# A minibinder against a DUF4440 domain-containing protein

Our target is a DUF4440 domain-containing protein from Microbulbifer, possibly just one domain of it: MRAITLSLLLVLAAAQSRADDREELQKLLHHFIDNAASNAEAHQRFWAEDLIYTSSAGKRFGKEQIMQGMEKGADEPMTVSYAAEDVDIRLLGDTAVVAFKLVANDSDKGEKNYYFNTGTFVKRQGDWYVLAWQATQIPEEGSKPKN

Our starting point is this 64-residue minibinder: MSLKEMVKKLSPEDREALDAYLSVLFPDYEPYTEEDLEDDEVIERRIEKYEPAHRRFLRRVFRR

This is the structural model for those sequences.
């Protein structure tokens, strides 16, 4: 086989692999966001075993604490639903940084809240998991006037 | 038992679980400080701010 032909095949295979990874990450994120409020099994799938979760209040915790919380708090559907918008995926091989706008709609209160989320995803044994996660409330575009 | 009393009676383990639960659902969540737990009005306002998730968690823990 000629070296030019082999090099072209390797370039095309790498491009297809990255396209597949983007599509998988999009699906994984939206599935999680759709189920996060009430489905503990969705959290079990999503978080890496070595997750670093950083809360906006400066607390650090891992998957064990999240699963304990979701198993105690998860129940029939909540009145809060979520959507992910403006998803931006930066692939670096088996690592990806995923940034998006989280829209939280609380139908009981008639309120929407907006956050910027950033997660670091890792691919392990063919599947993607979240290794690091952080969200911060959007202060100027999603905030109500004071008073 | 009132929700306020349930908050005051959480074990350290269940408080960590509550903090993780509310942090994941509400990225703006603020955990109780030691000072907060001494102030009934703070507790009541915190519960109201993060309802109904706050209530569902507490009632699940104390229904055993």
């Amino acid at each position: 086989m000629r070296a030019i032909t082999l090099s072209l095949l390797l370039v095309l295979a790498a491009a297809q692999s990255r396209a597949d990874d983007r599509e998988e990450l999009q699906k994984l994120l939206h599935h999680f966001i759709d189920n996060a409020a009430s489905n503990a099994e969705a959290h079990q799938r999503f978080w890496a075993e070595d997750l670093i979760y950083t809360s906006s209040a400066g607390k650090r915790f891992g998957k064990e604490q999240i699963m304990q919380g979701m198993e105690k708090g998860a129940d029939e559907p909540m009145t809060v639903s979520y959507a992910a918008e403006d998803v931006d995926i930066r692939l670096l091989g088996d690592t990806a940084v995923v940034a998006f706008k989280l829209v939280a709609n609380d139908s009981d209160k008639g309120e929407k809240n907006y956050y910027f989320n950033t997660g670091t995803f890792v691919k392990r044994q063919g599947d993607w998991y979240v290794l690091a996660w952080q969200a911060t409330q959007i202060p100027e575009e999603g905030s109500k006037p004071k008073n | 038992m009132s929700l306020k009393e349930m908050v005051k009676k959480l074990s350290p383990e269940d408080r960590e679980a509550l903090d993780a639960y509310l942090s994941v659902l509400f990225p703006d969540y603020e955990p109780y400080t030691e000072e907060d737990l001494e102030d009934d009005e703070v507790i009541e306002r915190r519960i109201e701010k993060y309802e109904p998730a706050h209530r569902r968690f507490l009632r699940r823990v104390f229904r055993r």

Let's begin with the site. The binder's helix 2 lies against target Tyr53 and Phe61, both in strands, and a target helix running from Gln65 to Gly73. The binder loop that follows reaches target Ser56 and Tyr115, while binder helix 5 meets target Lys72 and the loop carrying Glu76 and Met78.

All structures and binding effects here are computed, not measured, and may be mistaken. We compare each mutant with the working design, meaning the best so far.

## Helix 2 and the loop that follows

We start in helix 2, where p.Val24Thr appears to impair predicted binding. Binder Val24 rests against target Tyr53 and Ile66, whereas threonine only grazes them, along with His43 and Phe61. The two side chains are similar in shape, so the likely problem is a hydroxyl where this largely nonpolar patch prefers a methyl. Valine stays.

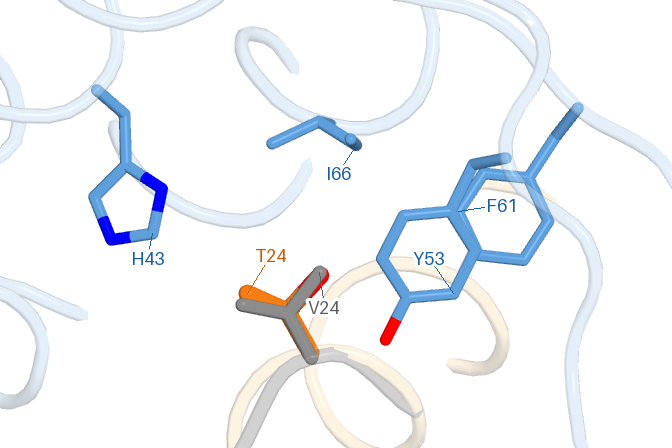
Here is p.Val24Thr beside target His43, Tyr53, Phe61 and Ile66, with the old side chain gray, the new one orange and target residues blue. The close-ups each come from a single predicted structure, whose polar contacts are dashed; the text counts only contacts that most of the models share.

The pair p.Tyr21Ser + p.Arg56Asp seems to hurt modelled binding badly. Binder Tyr21 covers target Gly69, Met70 and Gly73 and hydrogen-bonds to the Gly73 backbone. In helix 5, binder Arg56 leans on target Met78 and bonds to the Glu76 backbone. The mutant cannot be placed reliably on the target. Losing a broad ring could explain that, as could bringing an acid near target Glu76, and we take neither mutation.

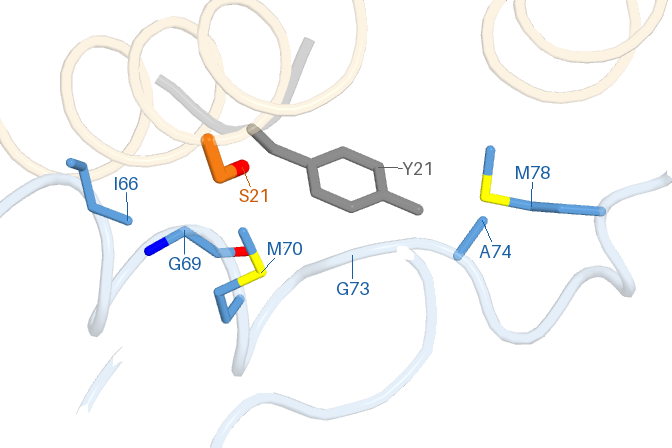
This is p.Tyr21Ser with target Ile66, Gly69, Met70, Gly73, Ala74 and Met78.

Where p.Tyr29Thr is made, in the binder's loop, predicted affinity slips. Both side chains merely brush target Ser56 and Ala57, so the contacts don't explain the loss. We keep tyrosine.

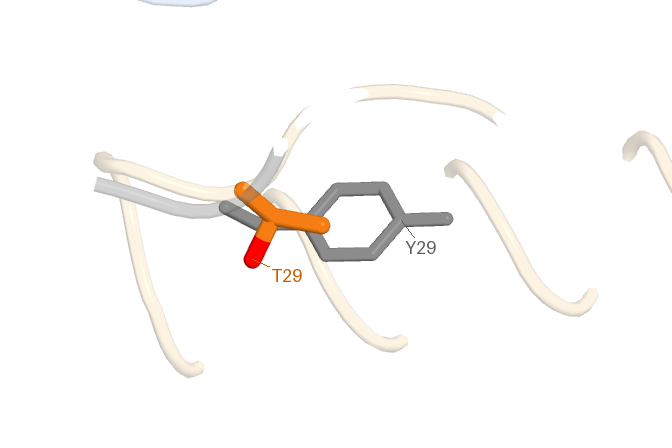
This is p.Tyr29Thr, with no target residue near enough to draw.

Back in helix 2, p.Ser23Gly appears to weaken modelled binding. Binder Ser23 sits against target Phe61, and its backbone hydrogen-bonds to target Tyr53. Glycine keeps the bond but loses the packing, although binder Val24 now reaches Phe61. Glycine's flexibility may also loosen the helix, and serine remains.

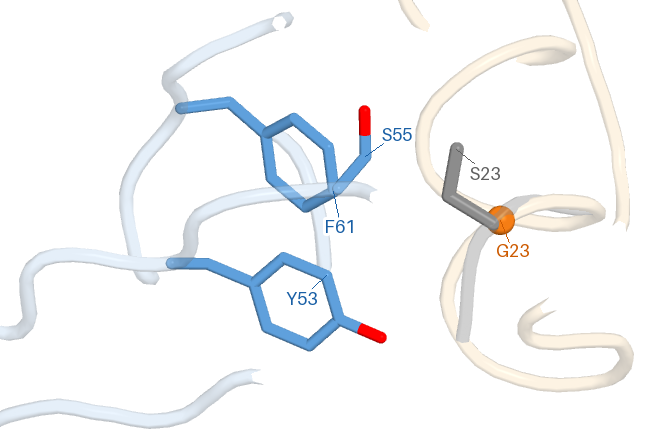
This is p.Ser23Gly beside target Tyr53, Ser55 and Phe61.

At the same position, p.Ser23Ala seems to hurt predicted binding severely. Serine's contacts with target Tyr53 and Phe61 give way to an unreliable pose. Alanine favors helices, so flexibility cannot be the whole story. Both replacements lack the hydroxyl, which suggests that it matters, though the contacts don't show how. Again we keep serine.

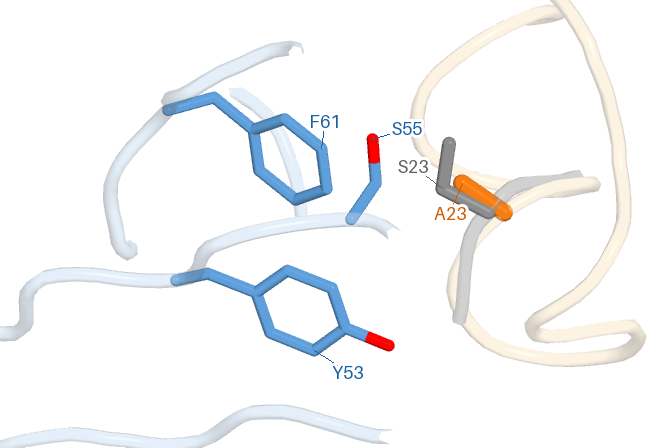
This is p.Ser23Ala beside target Tyr53, Ser55 and Phe61.

With p.Leu25Met + p.Asp28Gly, the binder's predicted affinity climbs. At the end of helix 2, methionine retains leucine's contacts with target Ala37 and Met78 and its backbone bond to Tyr82, and also reaches Met70. In the loop, glycine gives up aspartate's hydrogen bond to target Tyr115 and most of its packing on Tyr115 and Gln137. Binder Lys49 loses its backbone bond to target Lys109 as well.

Perhaps the flexible methionine fits better, or glycine relaxes the loop; we can't separate the two. This pair enters the working design.

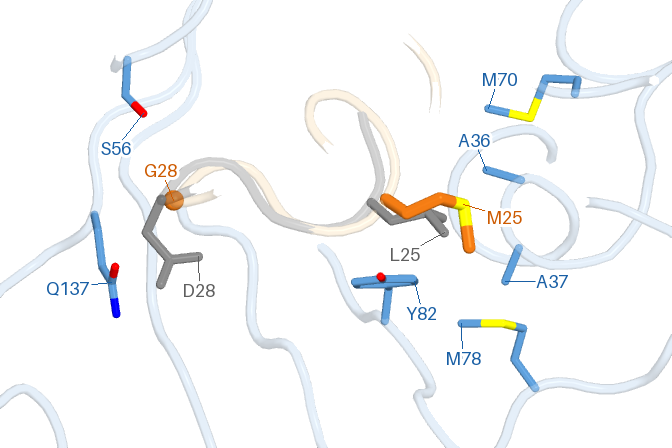
Here are p.Leu25Met + p.Asp28Gly, with target residues including Ala37, Ser56, Met70, Met78, Tyr82 and Gln137.

## Helices 5 and 2 along the target's helix

In helix 5, p.Val61Ser appears to improve predicted binding. Binder Val61 simply lies against target Lys72, whereas serine hydrogen-bonds to it. A small polar group is plausibly a better neighbor for a charged lysine. We carry this mutation forward too.

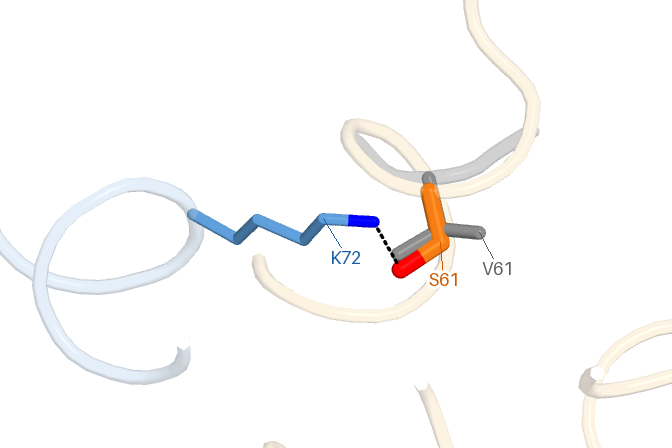
This is p.Val61Ser next to target Lys72.

In helix 2, p.Ala17Lys + p.Ser23Ala seems to do great harm to modelled binding. Binder Ala17 nestles against target Gln68, and binder Ser23 meets target Tyr53 and Phe61, but the mutant finds no dependable pose. Since alanine at 23 was already very costly, we learn little about lysine at 17. Neither is kept.

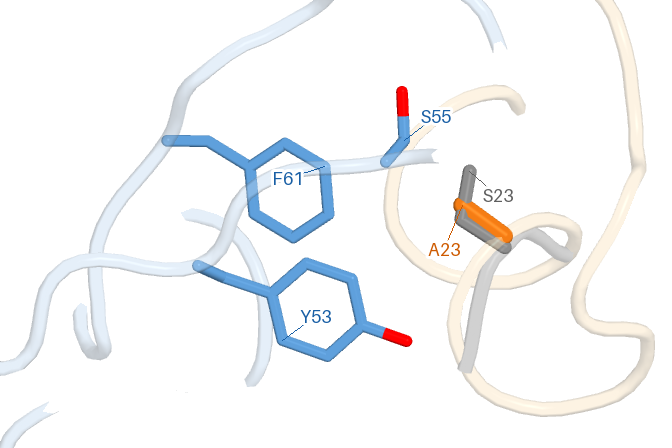
This is the p.Ser23Ala mutation of the pair, with target Tyr53, Ser55 and Phe61.

Where p.Ala53Lys is made in helix 5, predicted affinity is essentially preserved. Binder Ala53 touches only target Met78. Lysine adds packing on target Glu76 and hydrogen bonds to the backbones of Ala37 and Glu76. However, binder Arg56 loses its own bond to Glu76, and binder Pro27 trades target Ala135 for Tyr82. Gains and losses may cancel, and the working design stands.

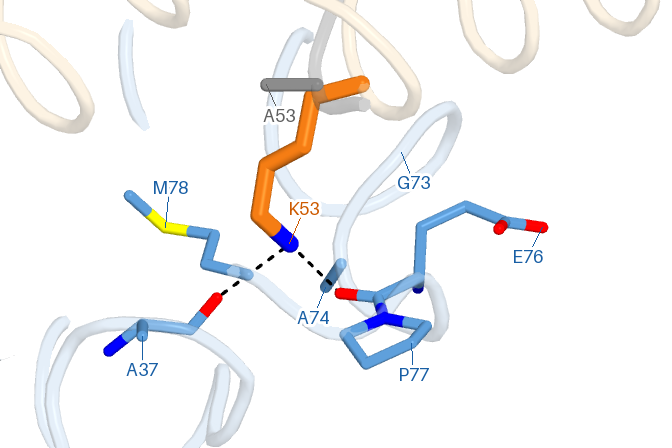
This is p.Ala53Lys with target residues including Ala37, Glu76, Pro77 and Met78.

Made alone in the current working design, p.Ser23Ala appears to impair predicted binding sharply. This time we can see what moves. Alanine still touches target Phe61, but the backbone bond to Tyr53 is gone and the binder shifts. Binder Tyr21 loses its bond to target Gly73, and binder Ala20 leaves target Ile66. New contacts with target Lys72 and Gln65 apparently don't compensate. Serine may help seat the whole helix, and it stays.

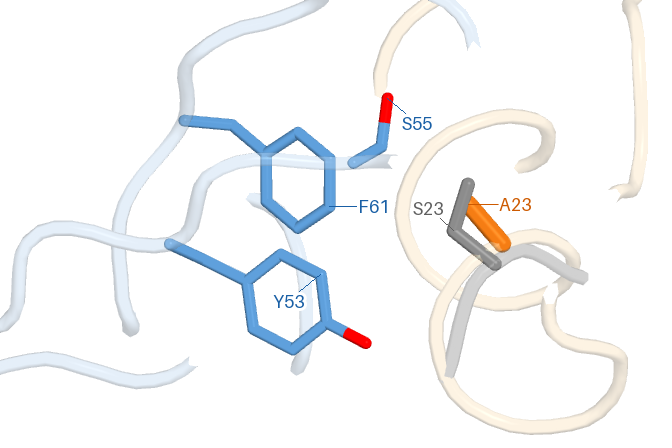
This is p.Ser23Ala in the current working design, beside target Tyr53, Ser55 and Phe61.

## Around target Met78 and the neighboring strands

In the binder's loop, p.Phe26Ala + p.Glu30Asp seems to hurt modelled binding. Binder Phe26 rests on target Met78, while alanine only skims Tyr82 and Tyr115. At binder position 30, a faint contact with target Ala57 disappears. The missing ring is the likelier cause, though it isn't tested alone. We leave both behind.

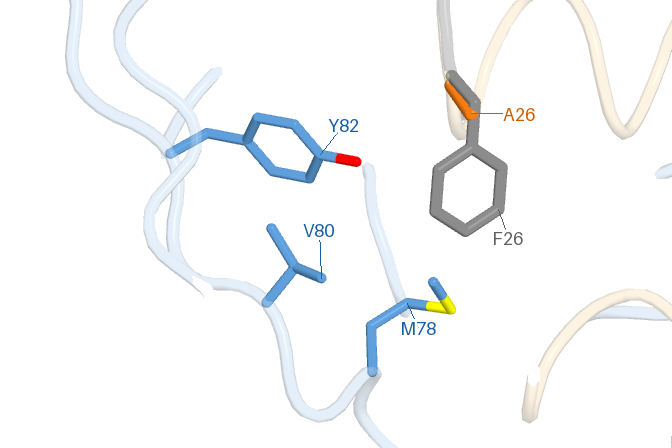
This is p.Phe26Ala with target Met78, Val80 and Tyr82.

With p.Pro52Met + p.Ala53Gly in helix 5, predicted affinity drops steeply. Methionine keeps proline's contact with target Met78 and adds Thr79, but glycine loses alanine's hold on Met78. Binder Val24 and Arg56 gain contacts too, yet the mutant is dropped. Removing a rigid proline and adding a flexible glycine may unsettle the helix.

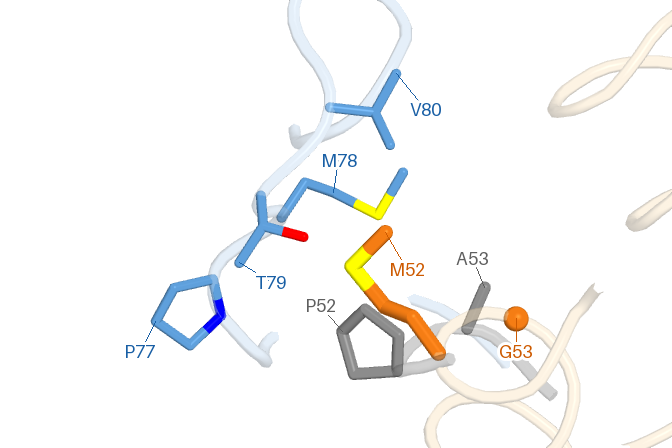
Here are p.Pro52Met + p.Ala53Gly with target Pro77, Met78, Thr79 and Val80.

In helix 2, p.Asp14Glu + p.Ser23Pro appears to impair computed binding greatly. Binder Asp14 forms a salt bridge with target Lys72, which the longer glutamate hardly reaches despite having the same charge. Proline keeps the backbone bond to target Tyr53 and touches Ser55 and Phe61, but it lacks the hydroxyl and may strain the helix. Either mutation could be responsible, and we keep neither.

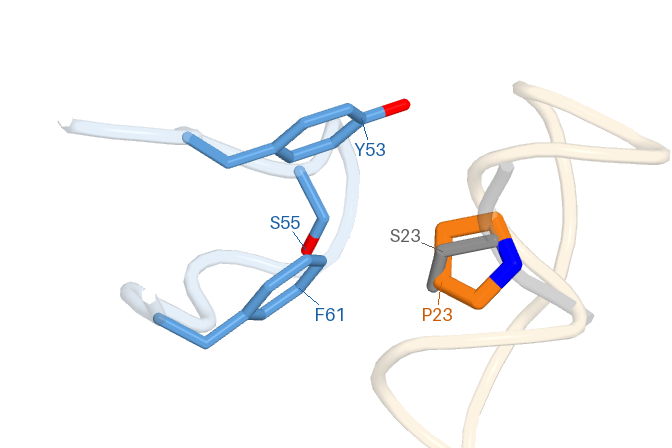
This is p.Ser23Pro beside target Tyr53, Ser55 and Phe61.

In helix 5, p.Ala53His + p.His54Phe seems to help predicted binding. Histidine keeps alanine's contact with target Met78, adds Glu76 and hydrogen-bonds to the Pro77 backbone. Binder position 54 has no lasting target contact before or after. Elsewhere, binder Val24 reaches target His43, Pro27 reaches target Tyr82, and the Gly28 backbone bonds to target Tyr115. Some contacts go, including binder Arg56's bond to the target Glu76 backbone.

A ring that both packs and bonds may suit this target loop, but phenylalanine could also help through the binder's own fold. Both join the working design.

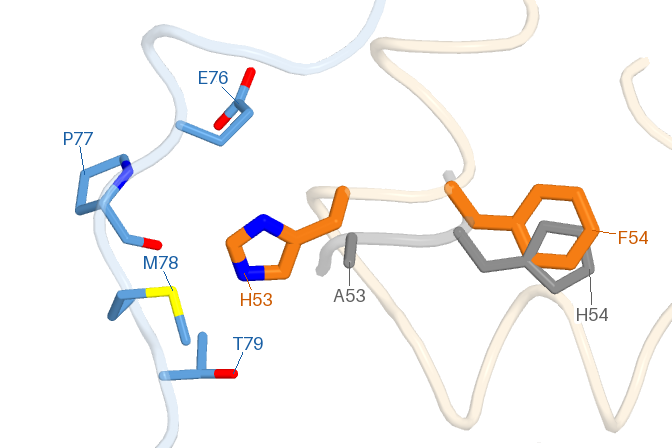
Here are p.Ala53His + p.His54Phe with target Glu76, Pro77, Met78 and Thr79.

Where p.Glu13Pro + p.Phe57Pro is made, predicted affinity falls a long way. Binder position 13, in helix 2, loses a glancing contact with target Gln68. In helix 5, Phe57 covers target Gly69 and Lys72, while proline meets Lys72 and Gly73. Binder His53 and Arg56 find new hydrogen bonds, but the contacts just gained at binder positions 24, 27 and 28 vanish. Proline lacks the backbone NH that helices rely on, so distortion is a likely cause. We pass on both.

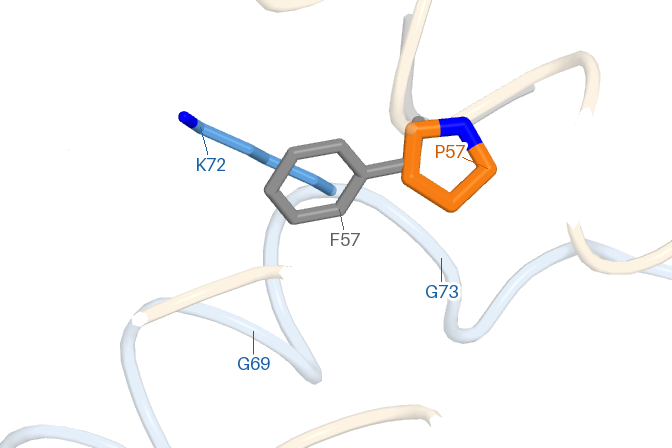
This is p.Phe57Pro with target Gly69, Lys72 and Gly73.

Where helix 2 meets the loop, p.Met25Lys + p.Pro27Val appears to have no real effect on predicted binding. Binder Met25 here touches target Ala37, Ser38 and Met78. Lysine lies along Met70 and Met78, bonds to the Ser38 backbone and retains the backbone bond to Tyr82. Valine keeps proline's contacts with target Ser56, Tyr82 and Tyr115, adding Leu102 and a backbone bond to Tyr82. Burying lysine's charge might offset these gains, and the working design is unchanged.

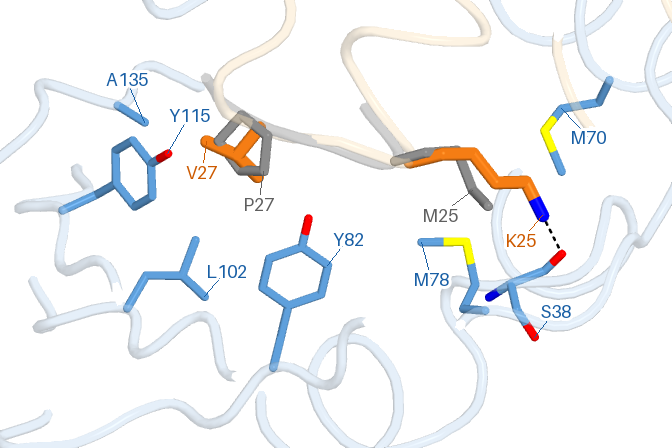
Here are p.Met25Lys + p.Pro27Val with target residues including Ser38, Met70, Met78, Tyr82, Leu102 and Tyr115.

## The whole interface

Our best design carries p.Leu25Met + p.Asp28Gly + p.Ala53His + p.His54Phe + p.Val61Ser. It is predicted to bind far better than the start, with a confidently modelled interface.

Here is its sequence: MSLKEMVKKLSPEDREALDAYLSVMFPGYEPYTEEDLEDDEVIERRIEKYEPHFRRFLRRSFRR

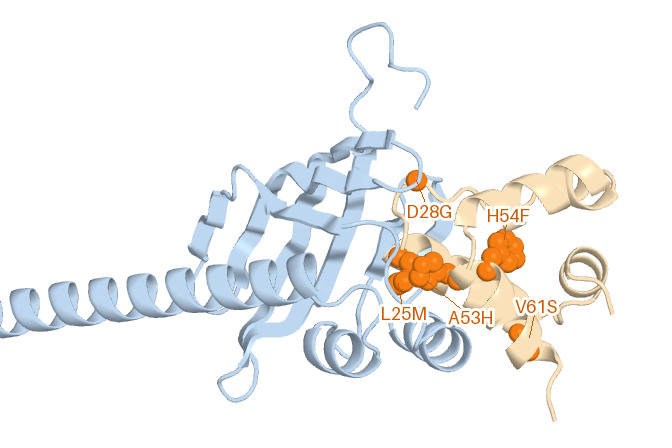
This is the whole final complex, with the target pale blue, the binder pale orange and side chains that differ from the start as orange spheres.

So what does this target want? In binder helix 2, the predictions favor serine at 23, beside target Tyr53 and Phe61, and nonpolar valine at 24, against those residues and Ile66. With less certainty, since they change only in pairs, they favor aromatic rings at binder positions 21, 26 and 57, and a long, flexible side chain at 25 near target Met78, accompanied by glycine at 28. Tyrosine is preferred to threonine at binder position 29, for reasons unclear.

Around target Lys72, the predictions favor aspartate at binder position 14 and serine at 61, although that serine's hydrogen bond is not evident in the final model. Against target Glu76 to Met78, they favor binder His53 together with Phe54.

They argue against replacing binder Ser23, making position 24 polar, or putting proline or glycine into the contacting helices. Extra contacts alone do not guarantee better predicted binding.